A phenylalanine on a helix near the target's C-terminus marked the middle of this binding site, with nonpolar side chains around it and charged ones at the rim. The target was an ArnR1-like winged helix-turn-helix domain-containing protein from Caldivirga, and the binder was a 94-residue minibinder. All structures and binding effects here were predicted by computation, not measured in experiments.

Target sequence: MVRRRSRVEIIMEILEYLSEGCSKPTKMSMALNLAYDRLDQMLQQLRGNGLVTYDGDSFCITHKGLELLREYQRFRRLAKSLGIDL

Starting binder sequence: GKKGPSELYLNPEKFKDPELNKKYEEVRKKHAEGEDPEKIEEELEEVIEEAMEFLEPVIEEFLERAKKRLGIELPKEEVRYLFHFHLYFYLSNQ

Backbone model:
Amino acid sequence: MVRRRSRVEIIMEILEYLSEGCSKPTKMSMALNLAYDRLDQMLQQLRGNGLVTYDGDSFCITHKGLELLREYQRFRRLAKSLGIDL
Amino acid sequence: GKKGPSELYLNPEKFKDPELNKKYEEVRKKHAEGEDPEKIEEELEEVIEEAMEFLEPVIEEFLERAKKRLGIELPKEEVRYLFHFHLYFYLSNQ
């Protein structure tokens, strides 16, 4: 069975990756195993929603992006407390 | 490994809810006994859908908090798909 990541899963992977520091899209494409064009499209959407910024060289997560990542992690912990390990 | 359906390895003891875990363990037993792989996939899907019912209020709270606190609307079906997909891979060791 071919594994396919949902759009939300990819968003959270991008945010988690950038939570460790700013990064260039080419490095992110390799690290996240995403085609460059798909990654760029998603980065522009995240930028438009204020979840990341671009300084002309690298993307960086914003406070809003960090808060979304933390909310997602909170709900994963809640699911685990209900006995469903995600 | 295993022939045909043996590409599907079902991880033991995945659920803390006793009734749900009992249903999952019944699927594992049928799989180990060589039950039809298509039937095993169907029954695993039923277990996963029941598990998703436990997650429904958690998913709704996540979506509501993202919207209210951050102004971000995430598609519910994509969030459901993420959790469903994650459950399938953890249960089937994929």

Each variant was made from and compared with the working design, meaning the best binder up to that point.

K16R changed a binder loop lysine that rested against target Gly83. Binding with K16R was predicted to hold, and the mutation was not kept. Arg16 hydrogen-bonded to the backbone of target Ser81 and touched target Leu82, while binder Glu61 lost its salt bridge to target Arg74. The gain and the loss may have cancelled.

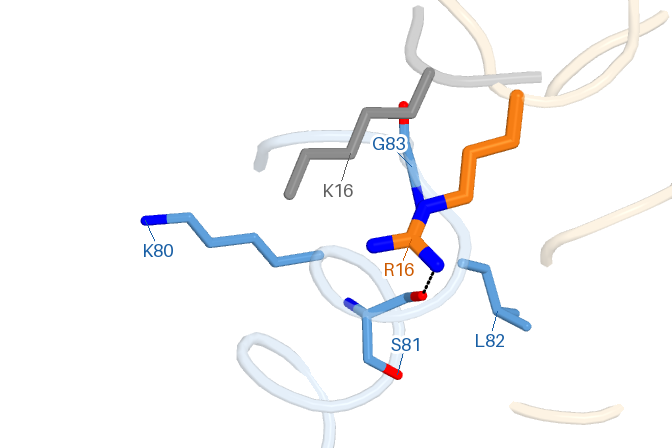
K16R beside target Ser81, Leu82 and Gly83, with the old side chain in gray, the new one in orange and target residues in blue. Dashes in these pictures mark polar contacts in a single prediction; the text counts only contacts that most of the models share.

E78N+F85Y altered binder helix 3, where Glu78 grazed target Ser6, Arg7 and Val8, and Phe85 lay against target Arg3. With this pair, predicted binding suffered. The variant could not be placed reliably on the target. Removing a negative charge near target Arg7 may have hurt, but the added hydroxyl could also have contributed.

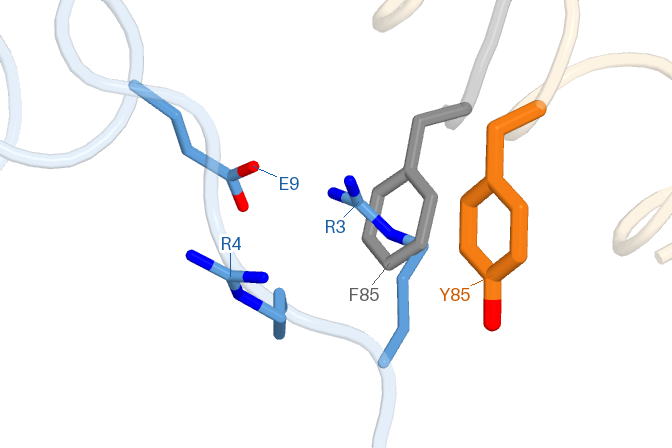
F85Y near target Arg3, Arg4 and Glu9.

Y90K replaced a tyrosine in binder helix 3 that only brushed target Asp85. The Y90K variant, modelled in complex with the target, was seemingly a stronger binder and became the working design. Lys90 lay against Asp85 and formed a salt bridge with it. A flexible, positive side chain probably suited that carboxylate better than a neutral ring had.

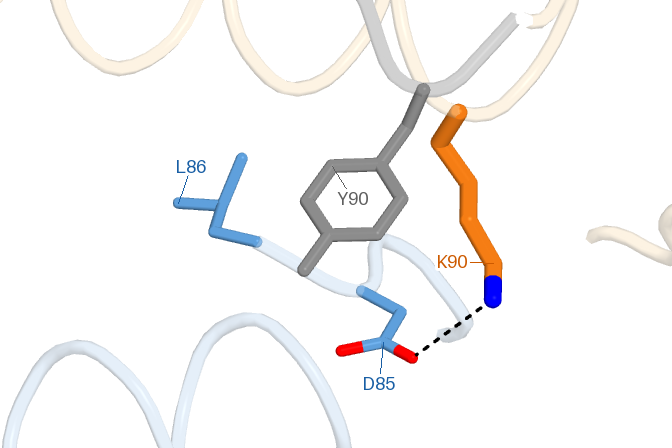
Y90K near target Asp85 and Leu86.

K16L returned to the binder's loop lysine, which now hydrogen-bonded to the backbone of target Ser81 and contacted target residues Ser81 through Gly83. Binding with K16L was predicted to worsen sharply. No dependable pose emerged. Lysine and arginine can both donate hydrogen bonds to backbone carbonyls at a helix end, and leucine's inability to do so was a plausible cause.

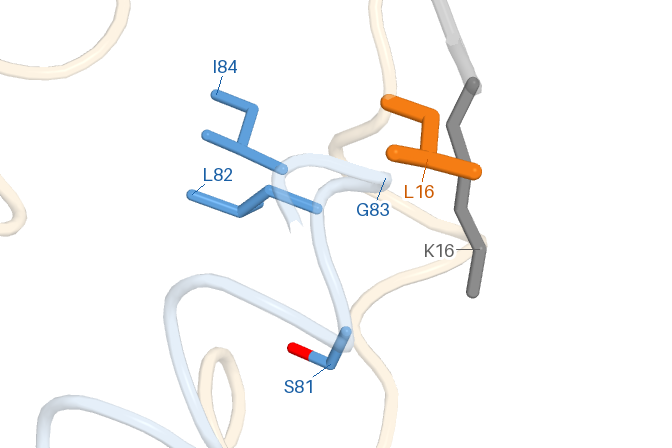
K16L laid onto the earlier design's pose, near target Ser81, Leu82, Gly83 and Ile84.

R65K changed an arginine in binder helix 2 that formed a salt bridge with target Glu71 while sitting near the like-charged target Arg74. For R65K, computed binding suffered, and the binder's placement was uncertain. Because the charge was preserved, the reach and broad hydrogen-bonding head of arginine probably mattered too.

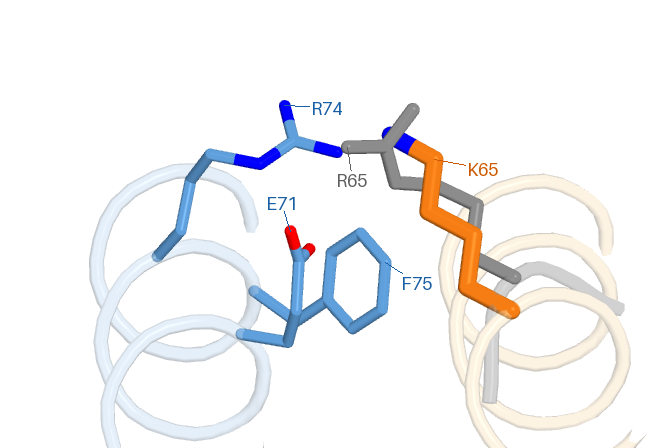
R65K near target Glu71, Arg74 and Phe75.

F15I+E61R combined mutations at binder loop residue Phe15, now in light contact with target Gly83 and Ile84, and helix 2 residue Glu61, paired with target Arg74. The modelled variant was seemingly a much weaker binder, with no trustworthy pose. Reversing the charge opposite Arg74 probably introduced repulsion, although its effect could not be separated from the loss of the aromatic ring.

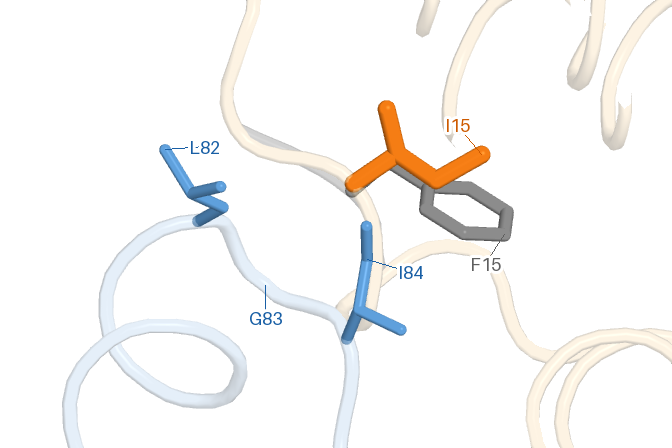
F15I near target Leu82, Gly83 and Ile84.

Y81G removed the side chain of a tyrosine in binder helix 3 that hydrogen-bonded to target Arg3. Binding with Y81G was expected to hold, and the working design stayed as it was. Gly81 made no lasting contact with the target, suggesting that the hydrogen bond had contributed little, as is common where water can substitute.

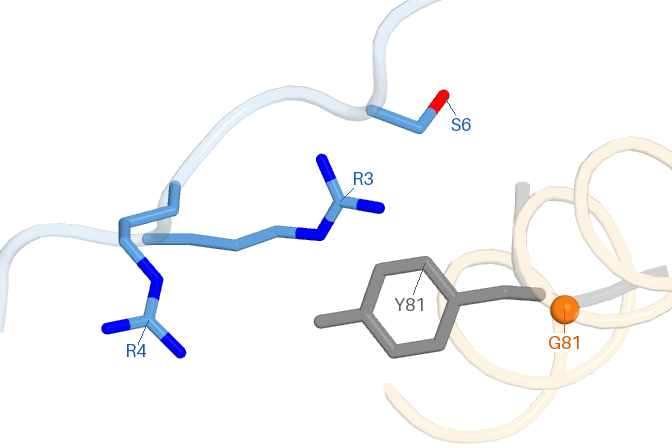
Y81G near target Arg3, Arg4 and Ser6.

F62N replaced a phenylalanine in binder helix 2 that nestled against target Glu71, Tyr72 and the central Phe75. In this case, predicted binding suffered heavily, and the complex had no well-defined arrangement. A small polar amide was probably unable to fill the space beside two aromatic rings, and would be costly to bury there.

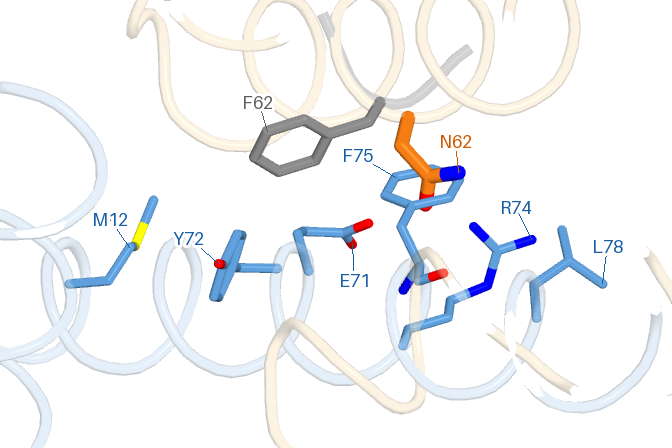
F62N laid onto the earlier design's pose, among target residues including Glu71, Tyr72 and Phe75.

R65H revisited the binder arginine paired with target Glu71. Modelled with the target, the R65H variant appeared to be a far weaker binder. Its contacts could not be assigned with confidence. Histidine is shorter and mostly neutral, so it plausibly gave up both reach and charge, which would fit a larger penalty than lysine incurred.

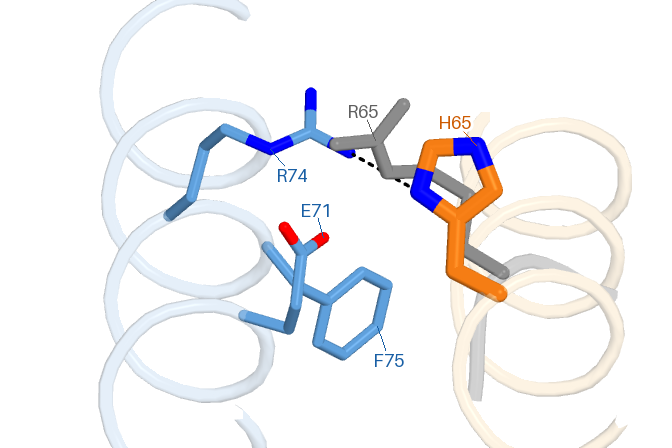
R65H near target Glu71, Arg74 and Phe75.

A51G+L70Q changed two residues in binder helix 2. Ala51 just reached target Ile84, while Leu70 sat against target Lys64, Glu67 and Leu68 and hydrogen-bonded to Lys64 through its own backbone. Binding with A51G+L70Q was predicted to worsen greatly, and no reliable pose was found. Glycine may have loosened the helix, or glutamine may have spoiled a nonpolar contact, but neither was tested alone.

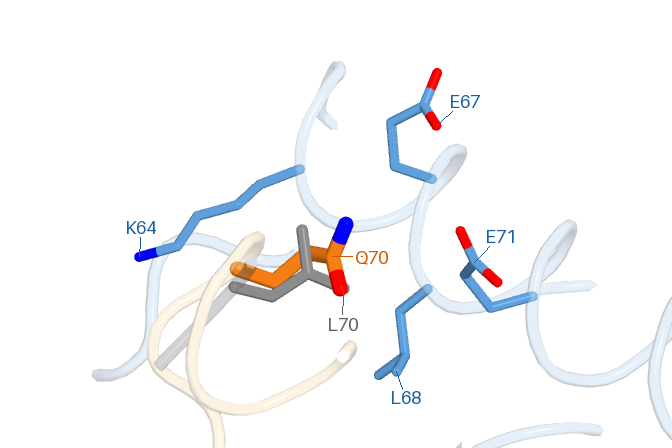
L70Q near target Lys64, Glu67, Leu68 and Glu71.

L55I+R69Y also lay in binder helix 2, where Leu55 contacted target Ala79 and Ile84, and Arg69 formed a salt bridge with target Glu71. As for this combination, computed binding suffered, leaving the pose in doubt. Tyrosine lacks the charge for that bridge, and beta-branched isoleucine fits differently from leucine, so either could have been responsible.

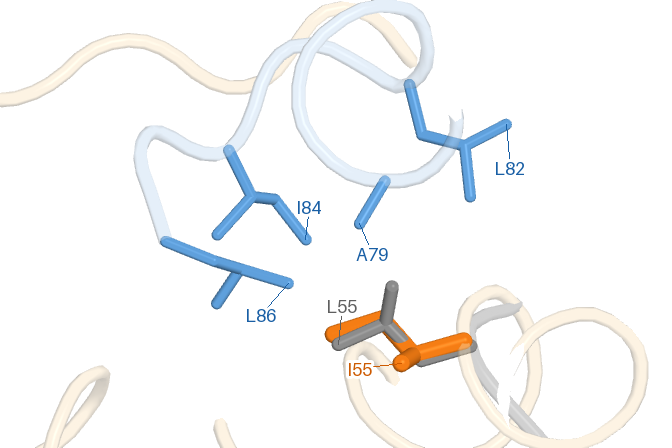
L55I near target Ala79, Leu82, Ile84 and Leu86.

E78D shortened binder Glu78, which in the working design formed a salt bridge with target Arg7. The E78D variant was seemingly no different as a binder in the model, and it was not carried forward. Asp78 leaned on target Val8 without making the bridge. A negative charge in the neighbourhood may have been enough.

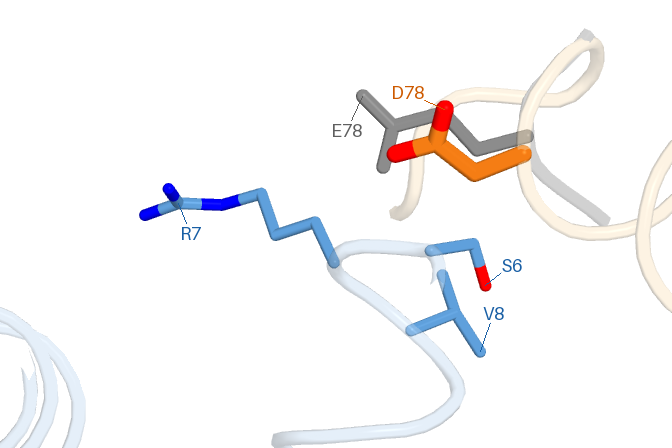
E78D near target Ser6, Arg7 and Val8.

E78Y put an aromatic ring in place of the same binder glutamate opposite target Arg7. Binding with E78Y was predicted to worsen. The new contacts were unresolved, but the comparison with aspartate suggested that losing the charge, adding bulk, or both carried a cost.

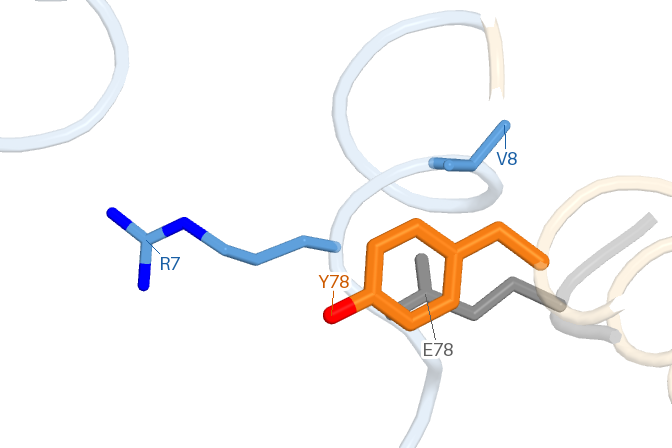
E78Y near target Arg7 and Val8.

E13Q neutralized a binder loop glutamate that had no persistent contact with the target. With E13Q, predicted binding improved greatly, and the mutation joined Y90K in the working design. Gln13 hydrogen-bonded to the backbone of target Gly83. Binder Lys16 also exchanged its contacts with target Ser81 for a backbone-to-backbone hydrogen bond with target Leu82. An amide can donate a hydrogen bond where a carboxylate cannot, which probably helped seat the loop.

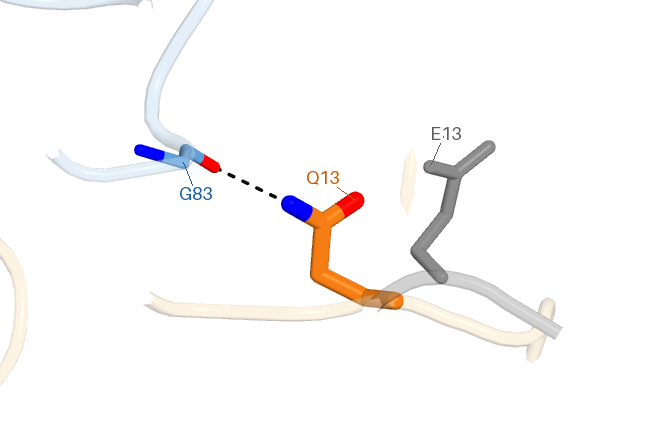
E13Q near target Gly83.

L82F enlarged the binder's own Leu82, in helix 3, which contacted target Glu9, Tyr72 and Leu86. The L82F variant, modelled on the target, was seemingly a weaker binder. The ring kept Glu9 and Tyr72 but lost Leu86. Binder Ile72 gained contact with target Leu68, whereas binder Val79 left target Phe75 and the salt bridge from binder Lys90 to target Asp85 disappeared. The extra bulk may have disturbed the seating of helix 3.

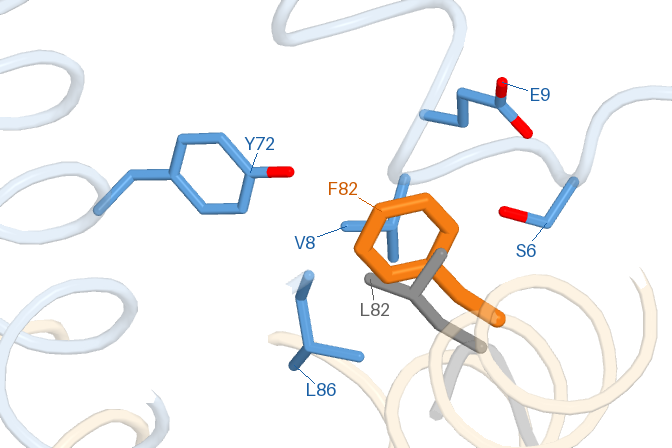
L82F among target residues including Glu9, Tyr72 and Leu86.

E78K reversed the charge of the binder glutamate paired with target Arg7. Binding with E78K was computed to worsen. Lys78 found no stable partner, and the binder shifted. Its Leu70 lost the hydrogen bond to target Lys64, its Ile72 traded target Leu51 for Leu68, and its Val79 left target Phe75, while its Phe83 picked up target Val8 and Tyr72. Repulsion from Arg7 was a likely cause, consistent with only aspartate having matched glutamate here.

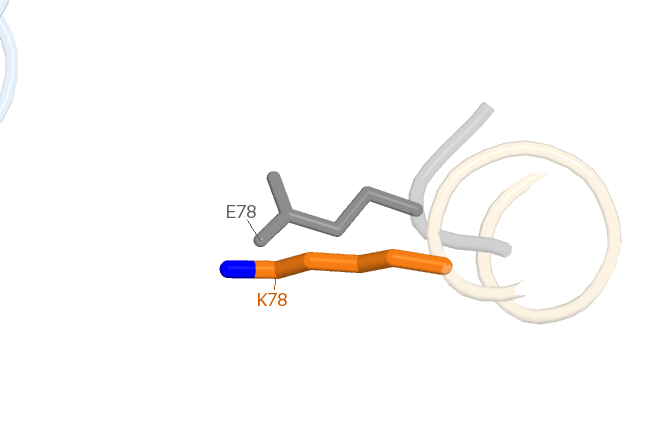
E78K with the old binder laid onto the new pose and no target residue close enough to be drawn.

K14R+E61D made two charge-preserving mutations in the binder. Loop residue Lys14 skimmed target Gly83, and helix 2 residue Glu61 formed a salt bridge with target Arg74. With this pair, predicted binding improved, and both mutations were kept. Arg14 still only skimmed Gly83 and Asp61 retained the bridge, while binder Phe83 gained contact with target Ile84. These contacts did not clearly explain the improvement, and neither mutation could be credited alone.

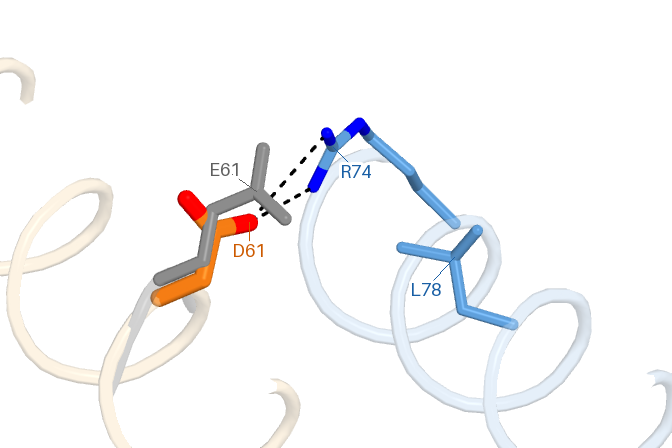
E61D near target Arg74 and Leu78.

The best design overall carried E13Q+K14R+E61D+Y90K. It was predicted to bind far better than the starting binder, and its interface was modelled with confidence.

Final binder sequence: GKKGPSELYLNPQRFKDPELNKKYEEVRKKHAEGEDPEKIEEELEEVIEEAMEFLEPVIEDFLERAKKRLGIELPKEEVRYLFHFHLYFKLSNQ

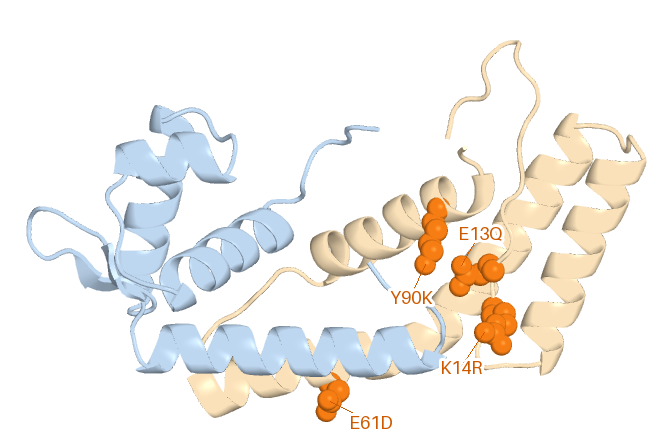
The whole final complex, with the target in pale blue, the binder in pale orange and side chains that differ from the start as orange spheres.

The predictions favored a nonpolar core, with binder Val58, Ile59, Phe62, Val79 and Phe83 around target Phe75, flanked by leucines at binder positions 55, 70 and 82. Around it they favored complementary charges on the binder: arginine at 65, and possibly 69, for target Glu71; acidic residues at 61 and 78 for target Arg74 and Arg7, respectively; and lysine at 90 for target Asp85. The target backbone from Ser81 to Gly83 was best served by hydrogen-bond donors, namely glutamine at binder position 13 and lysine or arginine at 16.

The binder changes to avoid, according to the predictions, were a small polar residue at 62, leucine at 16, lysine or histidine at 65, an aromatic or positive residue at 78, and a bulky ring at 82. A positive charge at 61 and a polar residue at 70 also looked unfavorable, though each was seen only alongside another mutation.